Target, a response regulator from Methylobacterium (possibly a single domain of it): MEPSSPITTYRCICESVSHPEPCALVVDDDGLIRMDAMDILQDAGFRTFEASDGDKAMTLLAREHAVIVLLFTDVQMPGTRNGFAVARETASRWPHIAIVVASGHVRPEPGEMPEVARFIGKPFTSDMVHDHLRDILPDGRKPAPLRNREQAGSAP

Starting antibody Fv, numbered sequentially along each chain: VH: EVKLEESGGGLVQPGGSMKLSCVASGFRFEYLVMNWVRQSPEKGLEWVAEILNIDQGYGTHYAESVKGRFTISRDDSKSSVYLQMNNLRPEDTGIYYCTRKVLYILDYWGQGTLVTVSA VL: DIVLTQSPASLAVSLGQRATISCRASESLLKNNYAFLNWFQQKPGQPPKLLIYSASWLDSGVPARFSGSGSGTDFSLNIHPMEEDDIAMYFCQQSFQLPLTFGGGTKLEIK

The two are predicted to dock like this:
Amino acid sequence: MEPSSPITTYRCICESVSHPEPCALVVDDDGLIRMDAMDILQDAGFRTFEASDGDKAMTLLAREHAVIVLLFTDVQMPGTRNGFAVARETASRWPHIAIVVASGHVRPEPGEMPEVARFIGKPFTSDMVHDHLRDILPDGRKPAPLRNREQAGSAP
Amino acid sequence: EVKLEESGGGLVQPGGSMKLSCVASGFRFEYLVMNWVRQSPEKGLEWVAEILNIDQGYGTHYAESVKGRFTISRDDSKSSVYLQMNNLRPEDTGIYYCTRKVLYILDYWGQGTLVTVSA
Amino acid sequence: DIVLTQSPASLAVSLGQRATISCRASESLLKNNYAFLNWFQQKPGQPPKLLIYSASWLDSGVPARFSGSGSGTDFSLNIHPMEEDDIAMYFCQQSFQLPLTFGGGTKLEIK
């Protein structure tokens, strides 16, 4: 039993106060793919929101945009908005949100998605997604596991 | 670790040409927007050009002062960005930095390469 | 082009005291309540180093004694307490639109 000290139990909390825990939104109409993407992002240190289509995604973004730093969306979804439309609206309205668009079928044509958005091909792995996220988020908006590959591997 | 290293600077006469290179490592270069920024005592820091990533078709943008004279390009297989500078003028003198842009932020910069345009 | 005007051009501050640097933009840098104003530190012989993005968000590894504030056209960088390591040039920079533009810089020294 180590000597109990309130300071020992709070040492990570001081760093967390300077960098609020980042939230990500996953948008995919396939529930299994959506859950898999959420697990990958949770392993990277994000808290997650989810939406099953683009219209629900936009409603959630309008409410929660202040805490969301990452949008991870599929392209082909039923309804009035596909993933490119969600990406364009998000970039226009909330420019602090990093955007990943995932698809197995279609690479974007120039101008189809916002310039700040990143395209990732399906199928994707945990490592592939994490590596892309290290590149597209400013360090201050990364969860702790992504800010340094060594820190990510050794962090509790 | 992200690293950017510029090269190719030196002394050149007005009207001359020069090509700068920047070699990158520590990130997936083909997915990042790359920029050139220069610095001189007279004008301070001045954005020069940018080249977008593969997903944006490698689109380019230029400062008005260099448009038509400078060409930014990249070779993703070599993790390199280039600045071809033609019809150089004394006001182009400065330290040229290679920098990457993430979500509207110039987050990592190289050490710079000095370009001197003088008779 | 968006012009960024920094003041003062030079500032001497005693160790432990507060340094305040101002940046004024010729146009609003807000898009839907998010500011496109960044702050850089540059020490002699080195490239600019990112300190703060989006007006008030510290980059990773930047000491908490740095802070940024402001909105619209008026922005400030604060350093408190001032330390010897903070002797440098400081630049504001806007990413609201092309061309990207920088302030003229502020030289910070120990009094």

The site combined the target's helical residues R93, H132 and D135, its strand residues R118 and F119, and loops around P95, E115 and P138. Heavy-chain CDR-H3 lay against the nonpolar side chains near the target's P95 and P138, with the other heavy-chain loops and the light chain on either side. All structures and binding effects here came from computation, not measurement. Each candidate was compared with the parent, the best design up to that point.

Light-chain Y34→E + L58→I was predicted to bind far more weakly. In CDR-L1, Y34 had packed against the target's P95 and H96 and hydrogen-bonded to its H65, while L58 in CDR-L2 had no lasting contact. Replacing a ring with a charged group may have spoiled that packing, but no reliable pose emerged and the two swaps could not be separated.

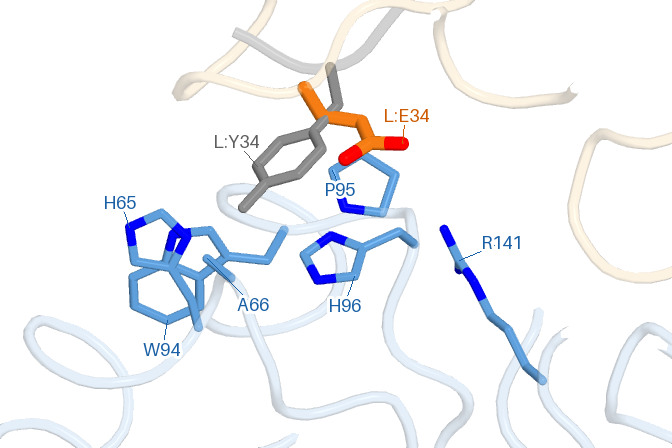
Light-chain Y34→E near the target's H65, P95 and H96, with the old side chain gray, the new one orange and target residues blue. The close-ups each come from a single predicted structure, whose polar contacts are dashed; the description keeps to bonds found in a majority of the models.

For heavy-chain R100→E + light-chain Y34→F, the predicted effect was strongly negative, and the binding arrangement was uncertain. Phenylalanine retained the ring but lacked the hydroxyl for bonding to the target's H65. In CDR-H3, R100 had only grazed the target's D135, though glutamate there could repel that acid. Either swap might have been responsible.

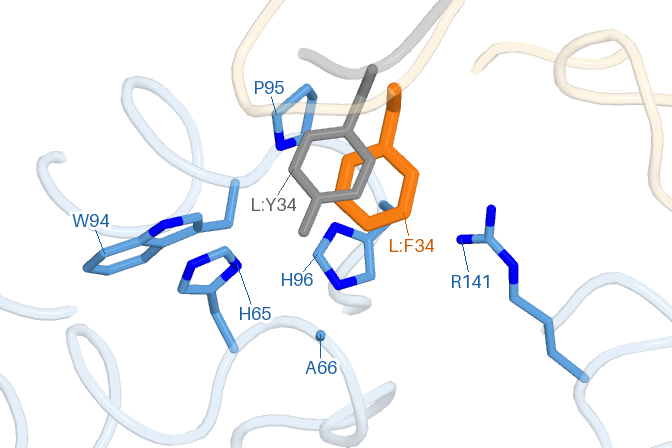
Light-chain Y34→F, overlaid on the parent's pose, near the target's H65, P95 and H96.

Light-chain Y34→V ranked far worse, again without a dependable pose. This time the loss belonged to one position. Valine is nonpolar but short and branched, and probably could not replace tyrosine's broad face against the target's P95 and H96.

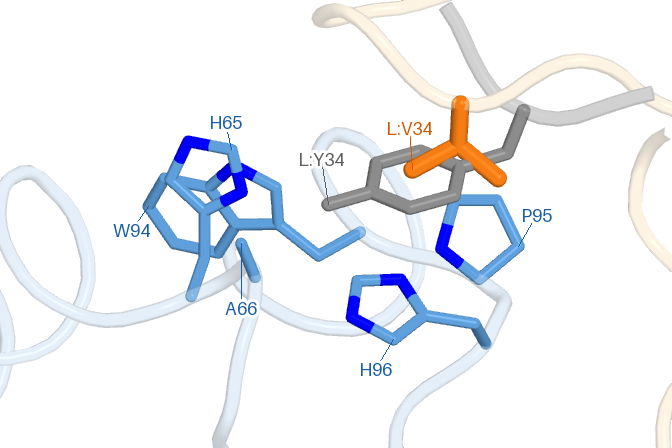
Light-chain Y34→V beside the target's H65, P95 and H96.

Light-chain N32→S + D59→E was predicted to strengthen binding and became the parent. In CDR-L1, serine preserved asparagine's hydrogen bond to the backbone of the target's R93 but gave up the packing there. In CDR-L2, the longer E59 gained a hydrogen bond to the target's G140 backbone, although it remained near the like-charged D139. Light-chain K31 also began packing against the target's P95. The added contacts may have helped, but neither swap could be credited alone.

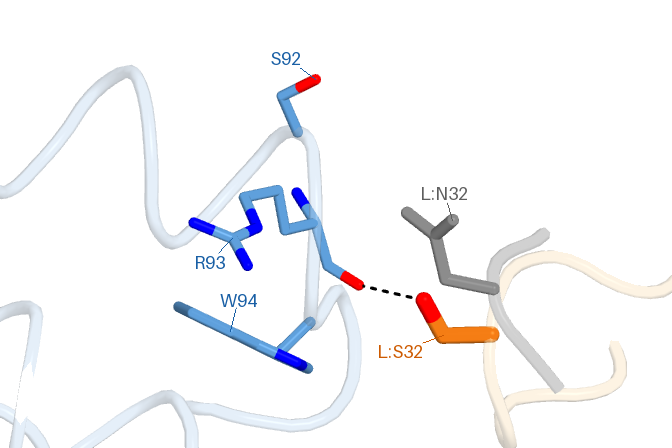
Light-chain N32→S beside the target's S92, R93 and W94.

Light-chain Y53→F ranked higher and was carried forward. This framework tyrosine had rested against the target's P138, G140 and R141 and hydrogen-bonded to the R141 backbone. Phenylalanine kept all the packing without the bond. A buried hydroxyl must repay the cost of leaving water, and perhaps this one had not.

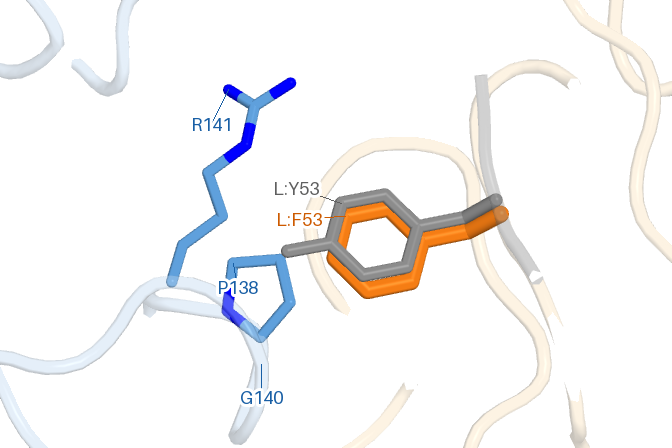
Light-chain Y53→F beside the target's P138, G140 and R141.

Light-chain Y34→H was predicted to weaken binding. Histidine still lay against the target's P95 and H96, as tyrosine did in this parent, where the bond to H65 was no longer seen. Elsewhere, heavy-chain Q56 and L103 gained contacts while R28 and D55 each lost one. The contacts gave no clear explanation, though a smaller, more polar ring may have fitted less well.

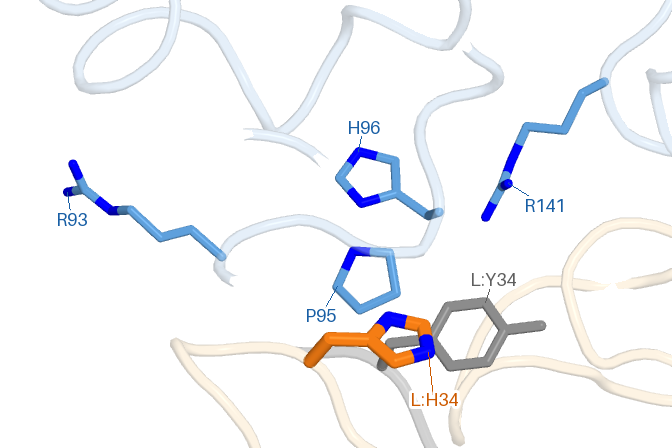
Light-chain Y34→H near the target's R93, P95 and H96.

Light-chain S60→Y left predicted binding about the same and was not kept. Serine in CDR-L2 had touched the target's D139, and tyrosine reached R147 as well. An extra contact did not necessarily bring a gain.

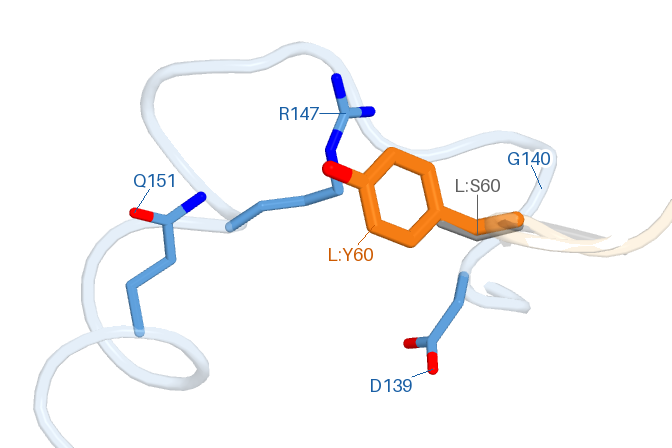
Light-chain S60→Y near the target's D139 and R147, with the parent overlaid on the new pose.

Heavy-chain Y31→K + Y104→M + Y108→F + light-chain S54→P ranked far lower and yielded no trustworthy pose. In the heavy chain, Y31 had packed against the target's H132 and made a backbone hydrogen bond with R118, Y104 had covered the target's P95 and V116, and Y108 had hydrogen-bonded to its D139. Light-chain S54 had no stable contact, but proline could have distorted CDR-L2. With so much altered, the cause was unresolved.

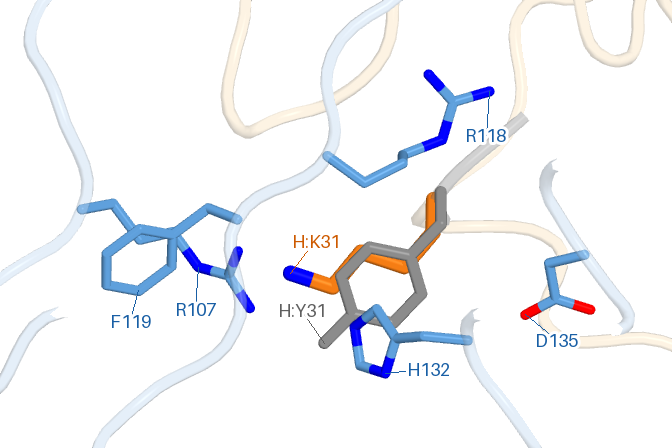
Heavy-chain Y31→K, overlaid on the parent's pose, near the target's R118, H132 and D135.

With heavy-chain Y108→E, the antibody was predicted to bind more weakly. This CDR-H3 tyrosine had hydrogen-bonded to the target's D139, whereas glutamate made no lasting contact. The likely problem was that a hydrogen-bond donor had given way to a negative charge facing another acid.

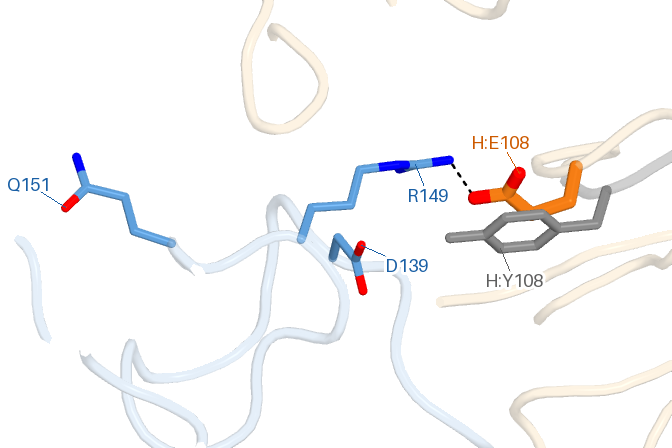
Heavy-chain Y108→E near the target's D139, R149 and Q151.

Heavy-chain F27→L made no appreciable predicted difference, so the parent stayed. The CDR-H1 phenylalanine had only brushed the target's D135, and leucine lost that touch. Heavy-chain R100 gained a hydrogen bond to the D135 backbone, while heavy-chain L32 and light-chain E59 lost packing, changes that may have offset one another.

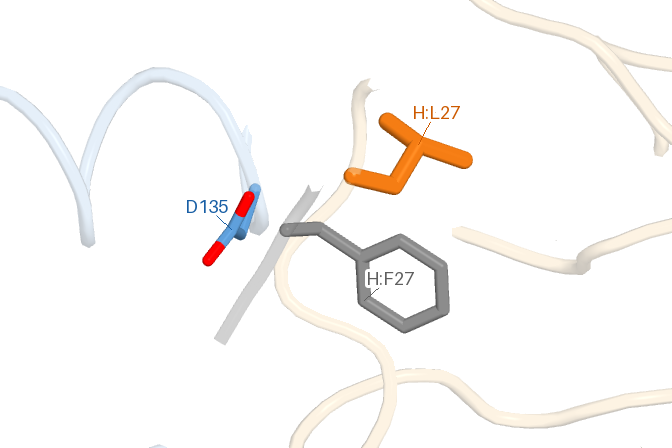
Heavy-chain F27→L near the target's D135.

The predicted effect of heavy-chain V33→T was positive, making this candidate the parent. Valine in CDR-H1 had scarcely reached the target's R118, and threonine had no steady contact of its own. However, heavy-chain K101 formed a salt bridge with the target's E115, and heavy-chain Y31 and D55 gained packing against the target's D135 and R118, respectively. The benefit seemed indirect: a hydroxyl on a side chain of similar size may have helped its neighbors settle.

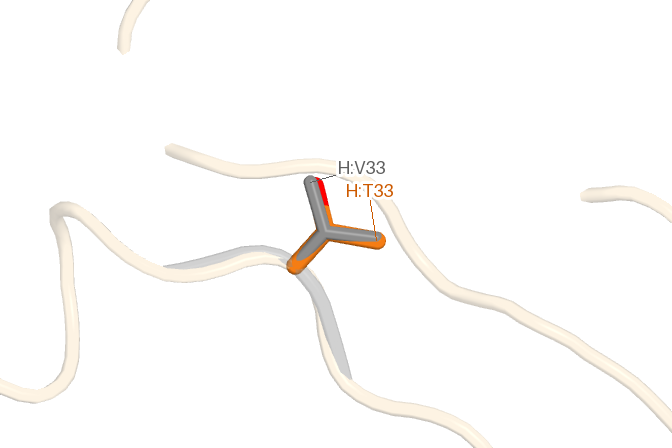
Heavy-chain V33→T, with the parent overlaid on the new pose and no target residue close enough to draw.

Heavy-chain Y104→G ranked worse. The CDR-H3 tyrosine had packed against the target's P95 and V116 and hydrogen-bonded to the P95 backbone. Glycine retained none of this, presumably leaving a nonpolar patch uncovered and the loop more flexible.

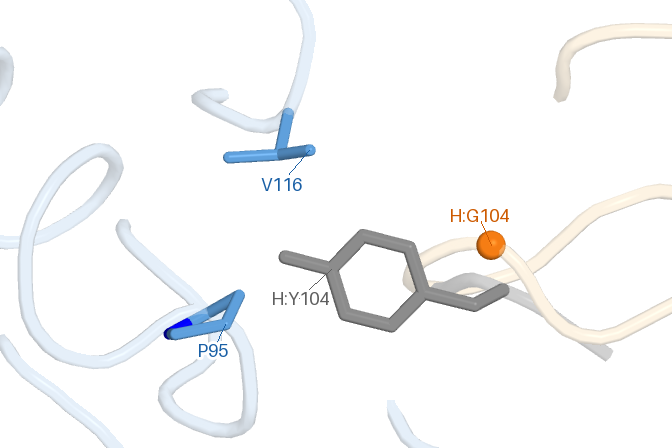
Heavy-chain Y104→G beside the target's P95 and V116.

Heavy-chain R28→H + D55→Y + light-chain K31→Q + S60→Y was predicted to bind more tightly and replaced the parent. Heavy-chain H28 kept arginine's packing against the target's D131, H132 and D135, trading the D135 salt bridge and H132 hydrogen bond for a backbone hydrogen bond with D135. In CDR-H2, D55 had touched the target's R118 and F119 and bonded to the F119 backbone. Tyrosine instead spread across the target's P108, M113 and F119, hydrogen-bonded to R107 and paired its backbone with that of G111.

Light-chain Q31 stayed against the target's P95 and bonded to the S92 backbone, while light-chain Y60 again reached the target's R147. The pose shifted: heavy-chain T33 now bonded to the target's E115, and the CDR-H1 contacts with the target's R118 and D135 rearranged. Broader packing at heavy-chain position 55 was a plausible contributor, but it was not isolated, and light-chain S60→Y alone had been neutral.

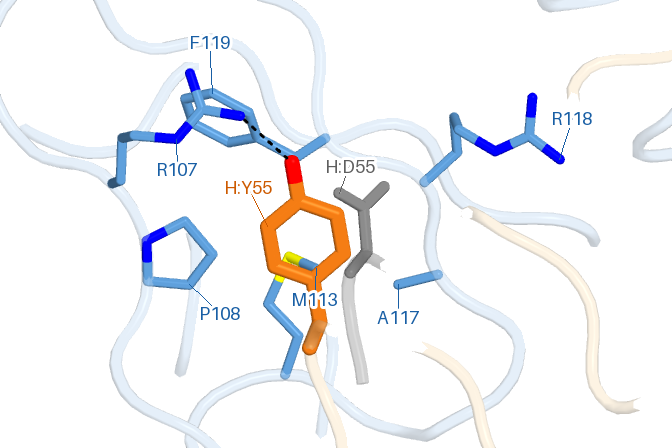
Heavy-chain D55→Y among the target's R107, P108, M113 and F119.

Heavy-chain L52→G was predicted to weaken binding. The CDR-H2 leucine had lain against the target's E115, and glycine lost that contact. The bond from heavy-chain T33 to E115 also disappeared, as did one contact each from heavy-chain F27 and light-chain E59. Leucine had probably supported the arrangement around E115, since even a charged side chain offers carbon atoms to pack against.

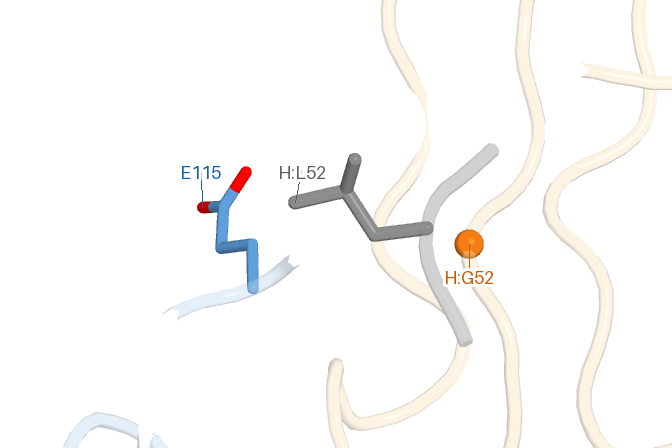
Heavy-chain L52→G beside the target's E115.

The best design overall carried heavy-chain R28→H + V33→T + D55→Y and light-chain K31→Q + N32→S + Y53→F + D59→E + S60→Y. It ranked far better than the start, and its interface was modelled with confidence.

Final design: VH: EVKLEESGGGLVQPGGSMKLSCVASGFHFEYLTMNWVRQSPEKGLEWVAEILNIYQGYGTHYAESVKGRFTISRDDSKSSVYLQMNNLRPEDTGIYYCTRKVLYILDYWGQGTLVTVSA VL: DIVLTQSPASLAVSLGQRATISCRASESLLQSNYAFLNWFQQKPGQPPKLLIFSASWLEYGVPARFSGSGSGTDFSLNIHPMEEDDIAMYFCQQSFQLPLTFGGGTKLEIK

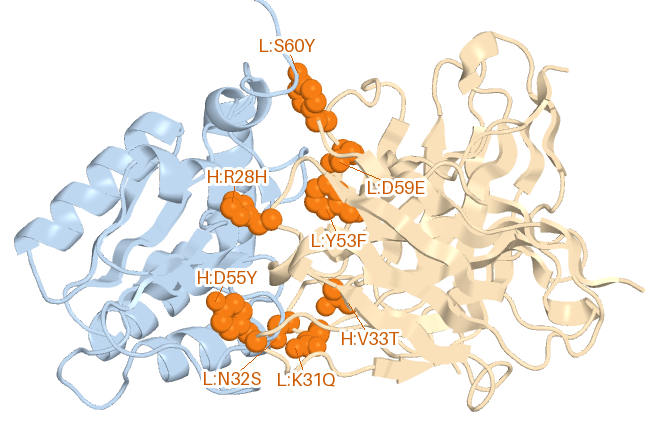
The final complex, with the target pale blue, the binder pale orange and side chains that differ from the start as orange spheres.

Taken together, the predictions favored aromatic cover over the target's proline-containing loops: tyrosines at light-chain 34 and heavy-chain 104 against P95, and phenylalanine at light-chain 53 against P138. The nonpolar heavy-chain V102, L103 and I105 also surrounded that P138, though they were never varied. Around the target's E115, the preferred arrangement had leucine at heavy-chain 52 and threonine at 33, with heavy-chain K101 supplying the opposite charge. Near the target's D139, heavy-chain 108 suited a hydrogen-bonding tyrosine. Heavy-chain H28 and Y55 and light-chain Q31, S32 and E59 were supported only in combination. The changes to avoid, by these predictions, were smaller side chains at light-chain 34, glycine at heavy-chain 52 or 104, and an acid at heavy-chain 108.